The surface this binder covers is built from two helices, a short piece of strand and the loop that follows it, and it mixes nonpolar side chains with polar and charged ones. It belongs to a JAB domain-containing protein from Janthinobacterium, and the design set against it is a helical minibinder of 93 residues. All structures and binding effects here come from computation, not from measurement.

Target sequence: MWQMPSQKIYVLFQASVLETFDVYRQNSRTATEAGGVLLGHVRGEHLEVIQATPPLAGDVRHRMQYERNDPAHQTIADLMWRQSDGETRYLGEWHTHPEDRPSPSRVDMNGWTHRALARQDGRATLAVIVGRVGLYVSLVDGAGETALFLECQSS

Starting binder sequence: SEEEKEKIIEELEEIKEELEELIKETKNPALVKLVLKILEIIKDLFKKGKLPLELAKAYVEGFKEYLKKVKETGNPNAGADMIFEVIEELAKQ

Predicted structure:
Amino acid sequence: MWQMPSQKIYVLFQASVLETFDVYRQNSRTATEAGGVLLGHVRGEHLEVIQATPPLAGDVRHRMQYERNDPAHQTIADLMWRQSDGETRYLGEWHTHPEDRPSPSRVDMNGWTHRALARQDGRATLAVIVGRVGLYVSLVDGAGETALFLECQSS
Amino acid sequence: SEEEKEKIIEELEEIKEELEELIKETKNPALVKLVLKILEIIKDLFKKGKLPLELAKAYVEGFKEYLKKVKETGNPNAGADMIFEVIEELAKQ
Repeated sequence: MWQMPSQKIYVLFQASVLETFDVYRQNSRTATEAGGVLLGHVRGEHLEVIQATPPLAGDVRHRMQYERNDPAHQTIADLMWRQSDGETRYLGEWHTHPEDRPSPSRVDMNGWTHRALARQDGRATLAVIVGRVGLYVSLVDGAGETALFLECQSS
Repeated sequence: SEEEKEKIIEELEEIKEELEELIKETKNPALVKLVLKILEIIKDLFKKGKLPLELAKAYVEGFKEYLKKVKETGNPNAGADMIFEVIEELAKQ
């Protein structure tokens, strides 16, 4: 569904993930930002996202701010990892913006860079912003470098 | 006891059937599908003896409260936090 053009790396979002994004998309003037973690499979260089956790009661949610603070995001990731014998794992995170075609703020970029640098497995982290119309989809690696994905059209 | 284990498994299967019906009736069923995935994980852990009986009982009650909340409100998203509170207790294991 989504491709890094220069390297032919793909990210596929299962329907359930897109449905979660739709539940929390900021379509009203008072909607708060939402977010969570992204779980799924590493398939060679490609990513298949099979689950997005929803915003949880311990999270901070405002019109222009989301902070993932609830420990249950990690608990869901651990349960899915155990159930799948390690095949379903943490891939990254998502949050919403109240704009049609989202772009990351400085706060977003700083947060992603910090979390990517802190990863003990050294893997690039999938970072998604859900806008009203489209998605911003990127990988942030351990050096803090960002690679952007574009939505694929058929063939 | 074995009787209590069998009862818990039967209750989890009944809850599964209700969640599957709710998925068919819900416009955006992603959160209900997540609740179902968590139930399957809990059922698997319990069958493998990796979940204490008292916790399994508490999780069954959590799922029942979720379903009750959904039926009362007509909104599957309104009660999902009840399940995630139960999951926080699982993390303490």

At the start, the binder's helix 2 runs from target Glu19 past Gln51 and Pro54 to Gln83, while its helix 4 lies along target Ala72, Thr75, Ile76 and Leu79. Each variant makes one edit to the best binder so far, called the incumbent.

The first edit, L34V, shortens a helix 2 leucine that rests against target Gln51 and Pro54. It is predicted to weaken binding, so the starting design remains the incumbent. The variant cannot be placed on the target with confidence. Valine branches right beside the backbone and probably lacks the reach or shape to fill the leucine's space.

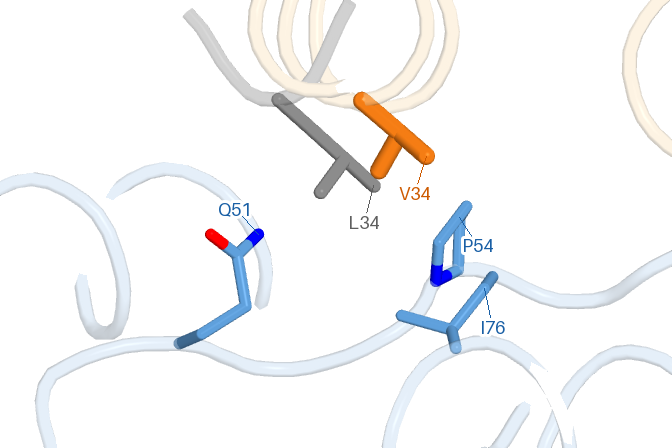
The L34V edit, with the old side chain in gray, the new one in orange, and target Gln51, Pro54 and Ile76 in blue. Throughout, dashed lines are the polar contacts of just the one model drawn; the description keeps to bonds found in a majority of the models.

L90A trims a helix 4 leucine that touches target Leu79. Predicted binding moves upward, and this variant becomes the incumbent. Ala90 has no lasting contact of its own, but binder Leu34 now reaches target Ile76, binder Ile38 meets target Leu79, and binder Phe84 meets target Ala72. Binder Ala30 leaves target Glu19 and Thr20. Removing bulk may let both helices settle more closely against the target.

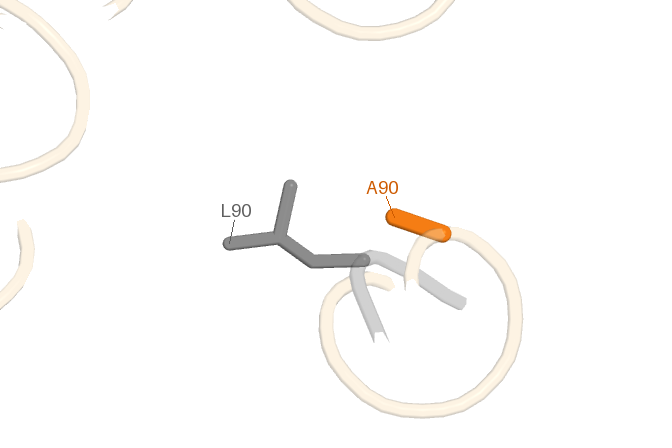
The L90A edit, with the old binder laid onto the new pose and no target residue near enough to draw.

L34F puts an aromatic ring in place of the leucine, which now lies against target Pro54 and Ile76. The binder's modelled hold becomes looser, and the edit is dropped. Phe34 keeps those partners and adds target Gln51 and Thr53, and a backbone hydrogen bond links binder Lys50 to target Arg82. Binder Ile38, however, loses target Leu79. The rigid ring may prop helix 2 away from that spot, so extra contacts need not mean a better fit.

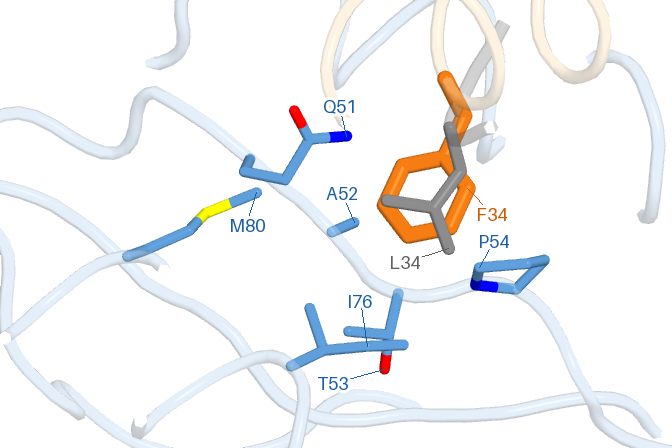
The L34F edit among target Gln51, Thr53, Pro54, Ile76 and Met80.

F84K replaces a helix 4 phenylalanine nestled among target Leu56, Ala72 and Ile76. In predicted binding, the variant underperforms the incumbent and is set aside. No reliable bound arrangement emerges. Those three neighbours are nonpolar, and a charged amine is probably a poor substitute for a broad hydrophobic ring between them.

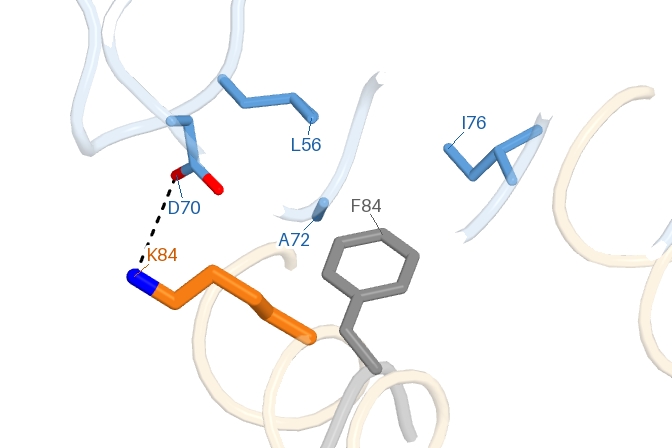
The F84K edit beside target Leu56, Asp70, Ala72 and Ile76.

E89D shortens a helix 4 glutamate that makes no consistent contact with the target. The edit weakens computed binding, so Glu89 stays. The variant's placement is uncertain, and the contacts do not explain the loss. Aspartate favors helices less than glutamate does, so a less stable helix 4 is one possibility.

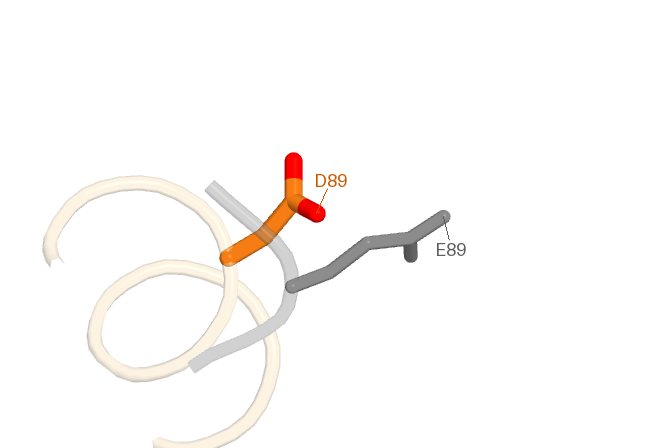
The E89D edit, with no target residue close enough to appear.

L34R brings a long, positively charged side chain to where leucine meets target Pro54 and Ile76. Predicted binding moves steeply downward, and Leu34 is retained. The binder finds no well-defined position. Burying a guanidinium group against nonpolar residues would strip away its water with little in return, which likely accounts for the size of the drop.

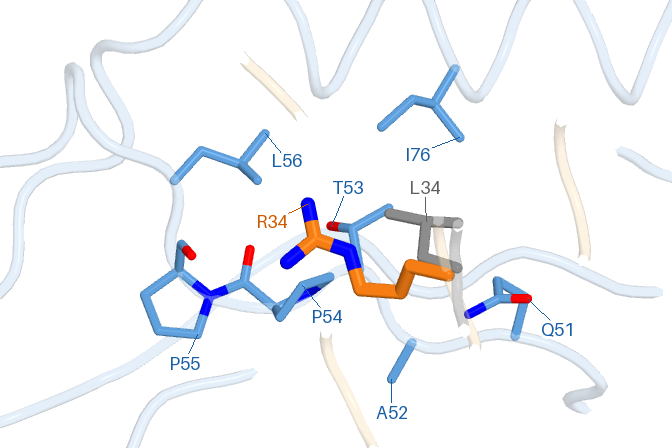
The L34R variant laid onto the earlier design's pose, near target Gln51, Pro54, Leu56 and Ile76.

L34M offers the same target pair, Pro54 and Ile76, a methionine instead of the leucine. The modelled hold is neither clearly tighter nor looser, and the incumbent stands. Met34 keeps both contacts and adds target Gln51 and Thr53, as phenylalanine does, but here binder Ile38 stays on target Leu79. A flexible nonpolar chain can apparently adapt to the site without disturbing its neighbours.

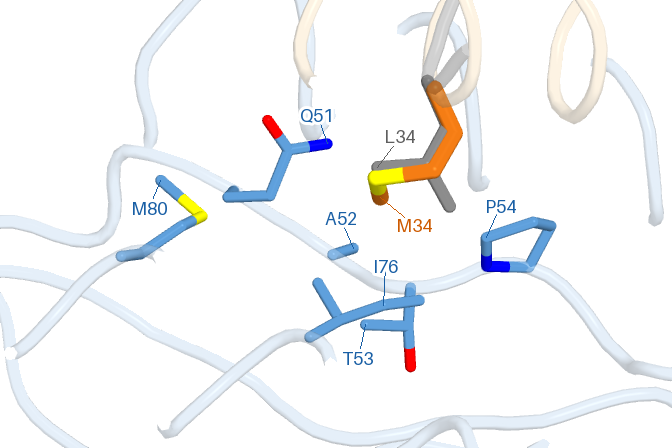
The L34M edit among target Gln51, Thr53, Pro54, Ile76 and Met80.

I41M changes a helix 2 isoleucine that leans on target Leu79, Met80 and Gln83. The variant's predicted binding roughly parallels the incumbent's, so Ile41 is kept. Methionine touches the same residues, suggesting that either nonpolar shape covers this patch adequately.

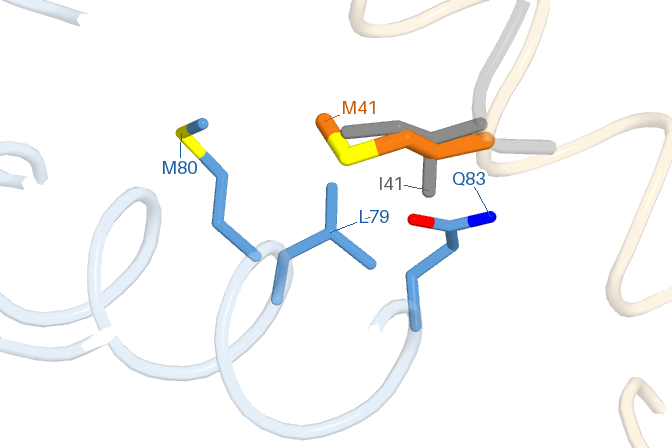
The I41M edit facing target Leu79, Met80 and Gln83.

L34I swaps the leucine on target Pro54 and Ile76 for its isomer. This is predicted to weaken binding and is not carried forward. The complex is too uncertain for new contacts to be read. Since size is unchanged, shape is the likely cause: isoleucine, like valine, branches at the beta carbon, whereas leucine and methionine do not.

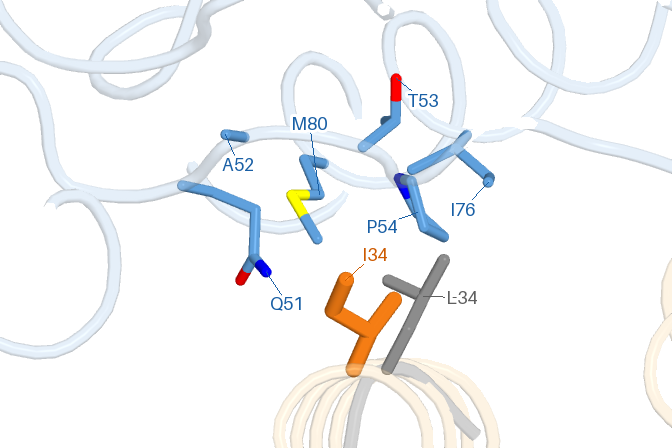
The L34I edit beside target Gln51, Thr53, Pro54, Ile76 and Met80.

A91L enlarges an alanine near the end of helix 4, which touches target Thr75 in the starting design but has no regular partner in the incumbent. Predicted binding moves sharply upward, and the new incumbent carries both L90A and A91L. Leu91 lies against target Asp78 and Arg82 and makes a backbone hydrogen bond to that arginine, while binder Glu88 gains a hydrogen bond to target Thr75. Charged side chains have nonpolar stems, and leucine probably uses these to anchor the end of the helix.

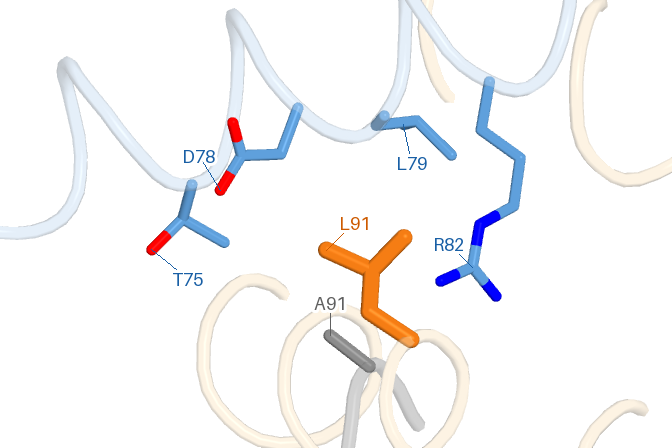
The A91L edit with target Thr75, Asp78, Leu79 and Arg82.

I38T puts a smaller, polar residue in helix 2 where isoleucine contacts target Leu79. The computed hold becomes far looser, so Ile38 stays. No dependable docking is found. Threonine probably both gives up hydrophobic surface and presents a hydroxyl to a leucine side chain that cannot hydrogen bond with it.

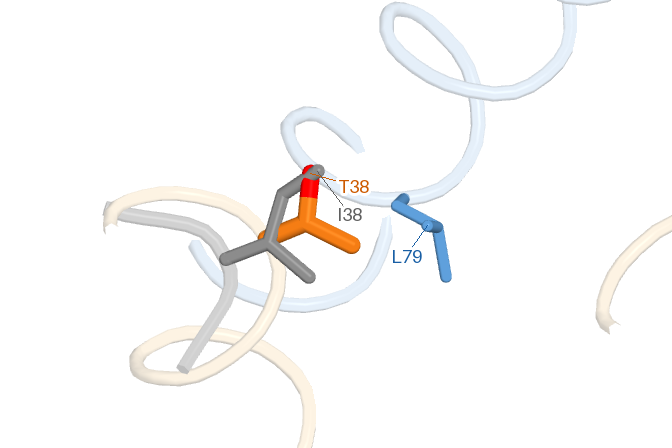
The I38T edit next to target Leu79.

N28V replaces a binder loop asparagine that sits against target Val23 and Tyr24. The variant is predicted to underperform the incumbent and is discarded. Val28 touches the same residues, so the contacts leave the result unexplained. Asparagine's polar amide, or its tolerance of unusual backbone angles, may suit this loop better.

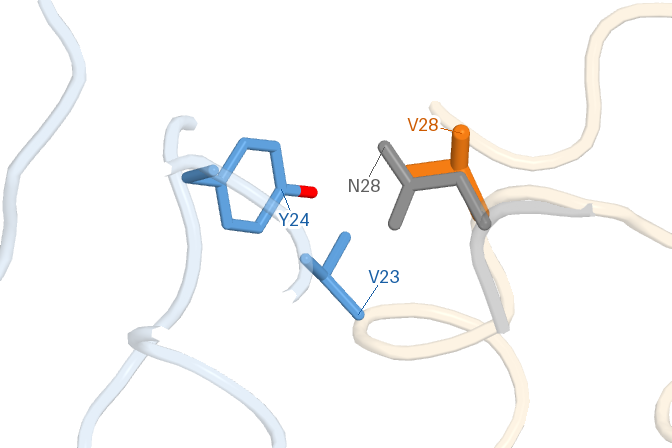
The N28V edit beside target Val23 and Tyr24.

L34D substitutes a short acidic side chain for the leucine covering target Pro54 and Ile76. It greatly weakens predicted binding, and the incumbent is unchanged. The binder's position on the target is left unresolved. Taken with arginine, this suggests that the patch tolerates neither sign of charge.

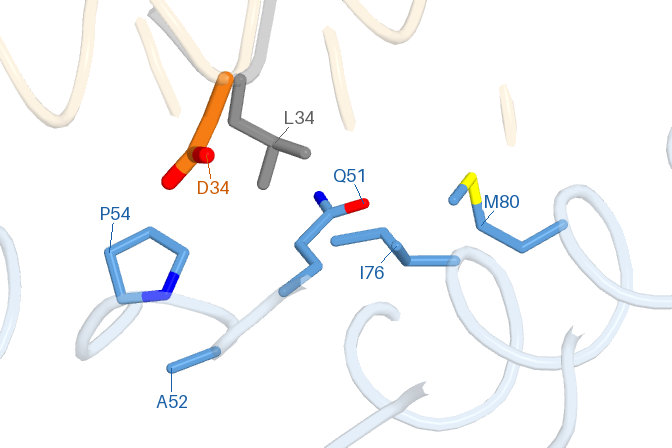
The L34D edit among target Gln51, Ala52, Pro54, Ile76 and Met80.

E88M removes the helix 4 glutamate that both touches target Thr75 and hydrogen bonds to it. The direction of computed binding is strongly downward, so Glu88 is kept. There is no trustworthy model of the new contacts. Methionine has similar length but is a poor hydrogen bond acceptor, which points to the carboxylate as the part that matters.

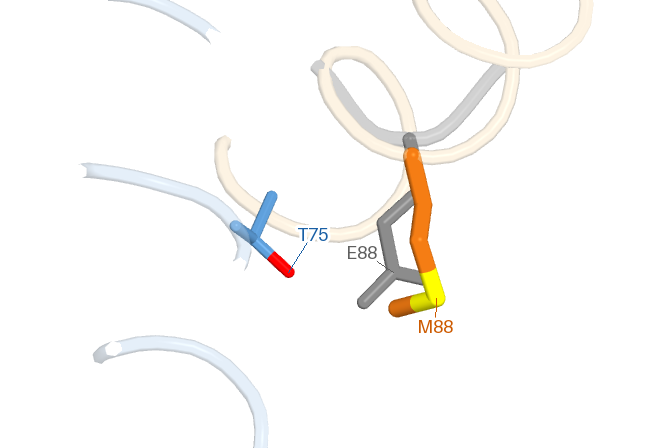
The E88M edit next to target Thr75.

F84D exchanges the ring lying on target Leu56, Ala72 and Ile76 for a small acid. The predicted hold is much looser, and the edit is rejected. Of those partners Asp84 keeps only Leu56, and it sits near the like charge of target Asp70. The whole binder shifts: its Asn28 and Ala30 leave target Tyr24 for Glu19, and its Leu34 loses target Ile76. Since lysine also fares worse here, losing the ring is probably the shared cost, with repulsion adding to it.

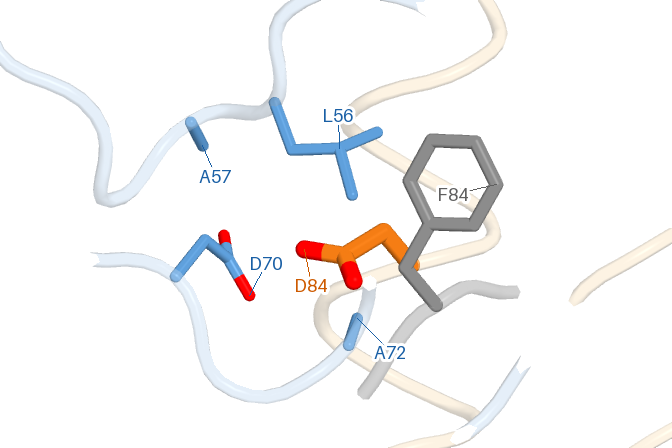
The F84D edit, with the old binder laid onto the new pose, near target Leu56, Ala57, Asp70 and Ala72.

N77Q lengthens a binder loop asparagine that only grazes target Tyr24. In predicted binding, the variant outperforms the incumbent and takes its place. Gln77 hydrogen bonds to that tyrosine, while binder Asn28 stops packing against it, though it has a hydrogen bond to it in the resulting complex. The extra methylene likely brings the glutamine's amide within bonding range.

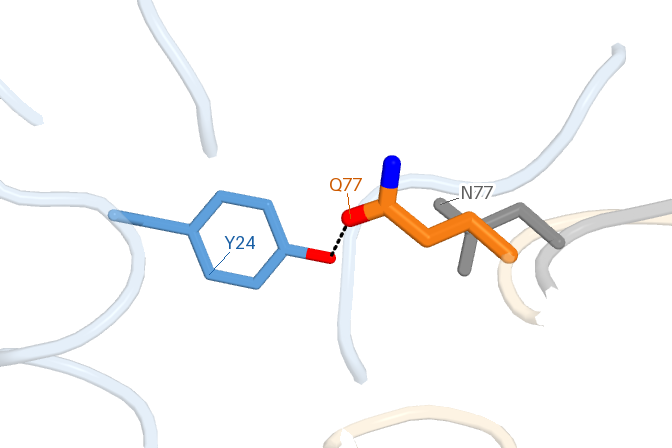
The N77Q edit beside target Tyr24.

The best design overall therefore combines L90A, A91L and N77Q. It is predicted to bind far better than the start, and its interface is modelled with confidence.

Final binder sequence: SEEEKEKIIEELEEIKEELEELIKETKNPALVKLVLKILEIIKDLFKKGKLPLELAKAYVEGFKEYLKKVKETGNPQAGADMIFEVIEEALKQ

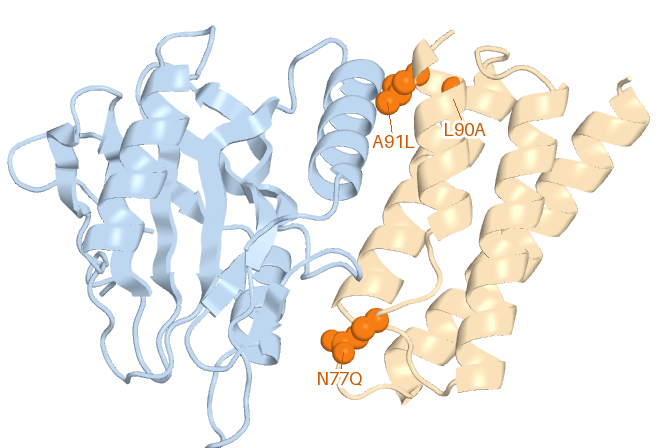
The whole final complex, with the target in pale blue, the binder in pale orange, and the N77Q, L90A and A91L side chains as orange spheres.

Against this target, the predictions favor a nonpolar core in which binder positions 34, 38, 41 and 84 cover target Pro54, Leu56, Ile76, Leu79 and Met80. Position 34 does best with leucine or methionine, 38 with isoleucine, 41 with isoleucine or methionine, and 84 with phenylalanine. At the end of helix 4, they favor a small residue at 90 and a leucine at 91 that reaches target Asp78 and Arg82.

Around that core they favor well-placed hydrogen bonding groups: binder Glu88 for target Thr75, and binder Asn28 and Gln77 for target Tyr24. Binder Lys33 keeps its salt bridge to target Glu19, and binder Lys37 its hydrogen bond to target Gln51, though no edit tests them. In the binder, the predictions argue against charge at 34 or 84, beta branching or a bulky ring at 34, a small polar residue at 38, nonpolar replacements at 28 or 88, and aspartate at 89.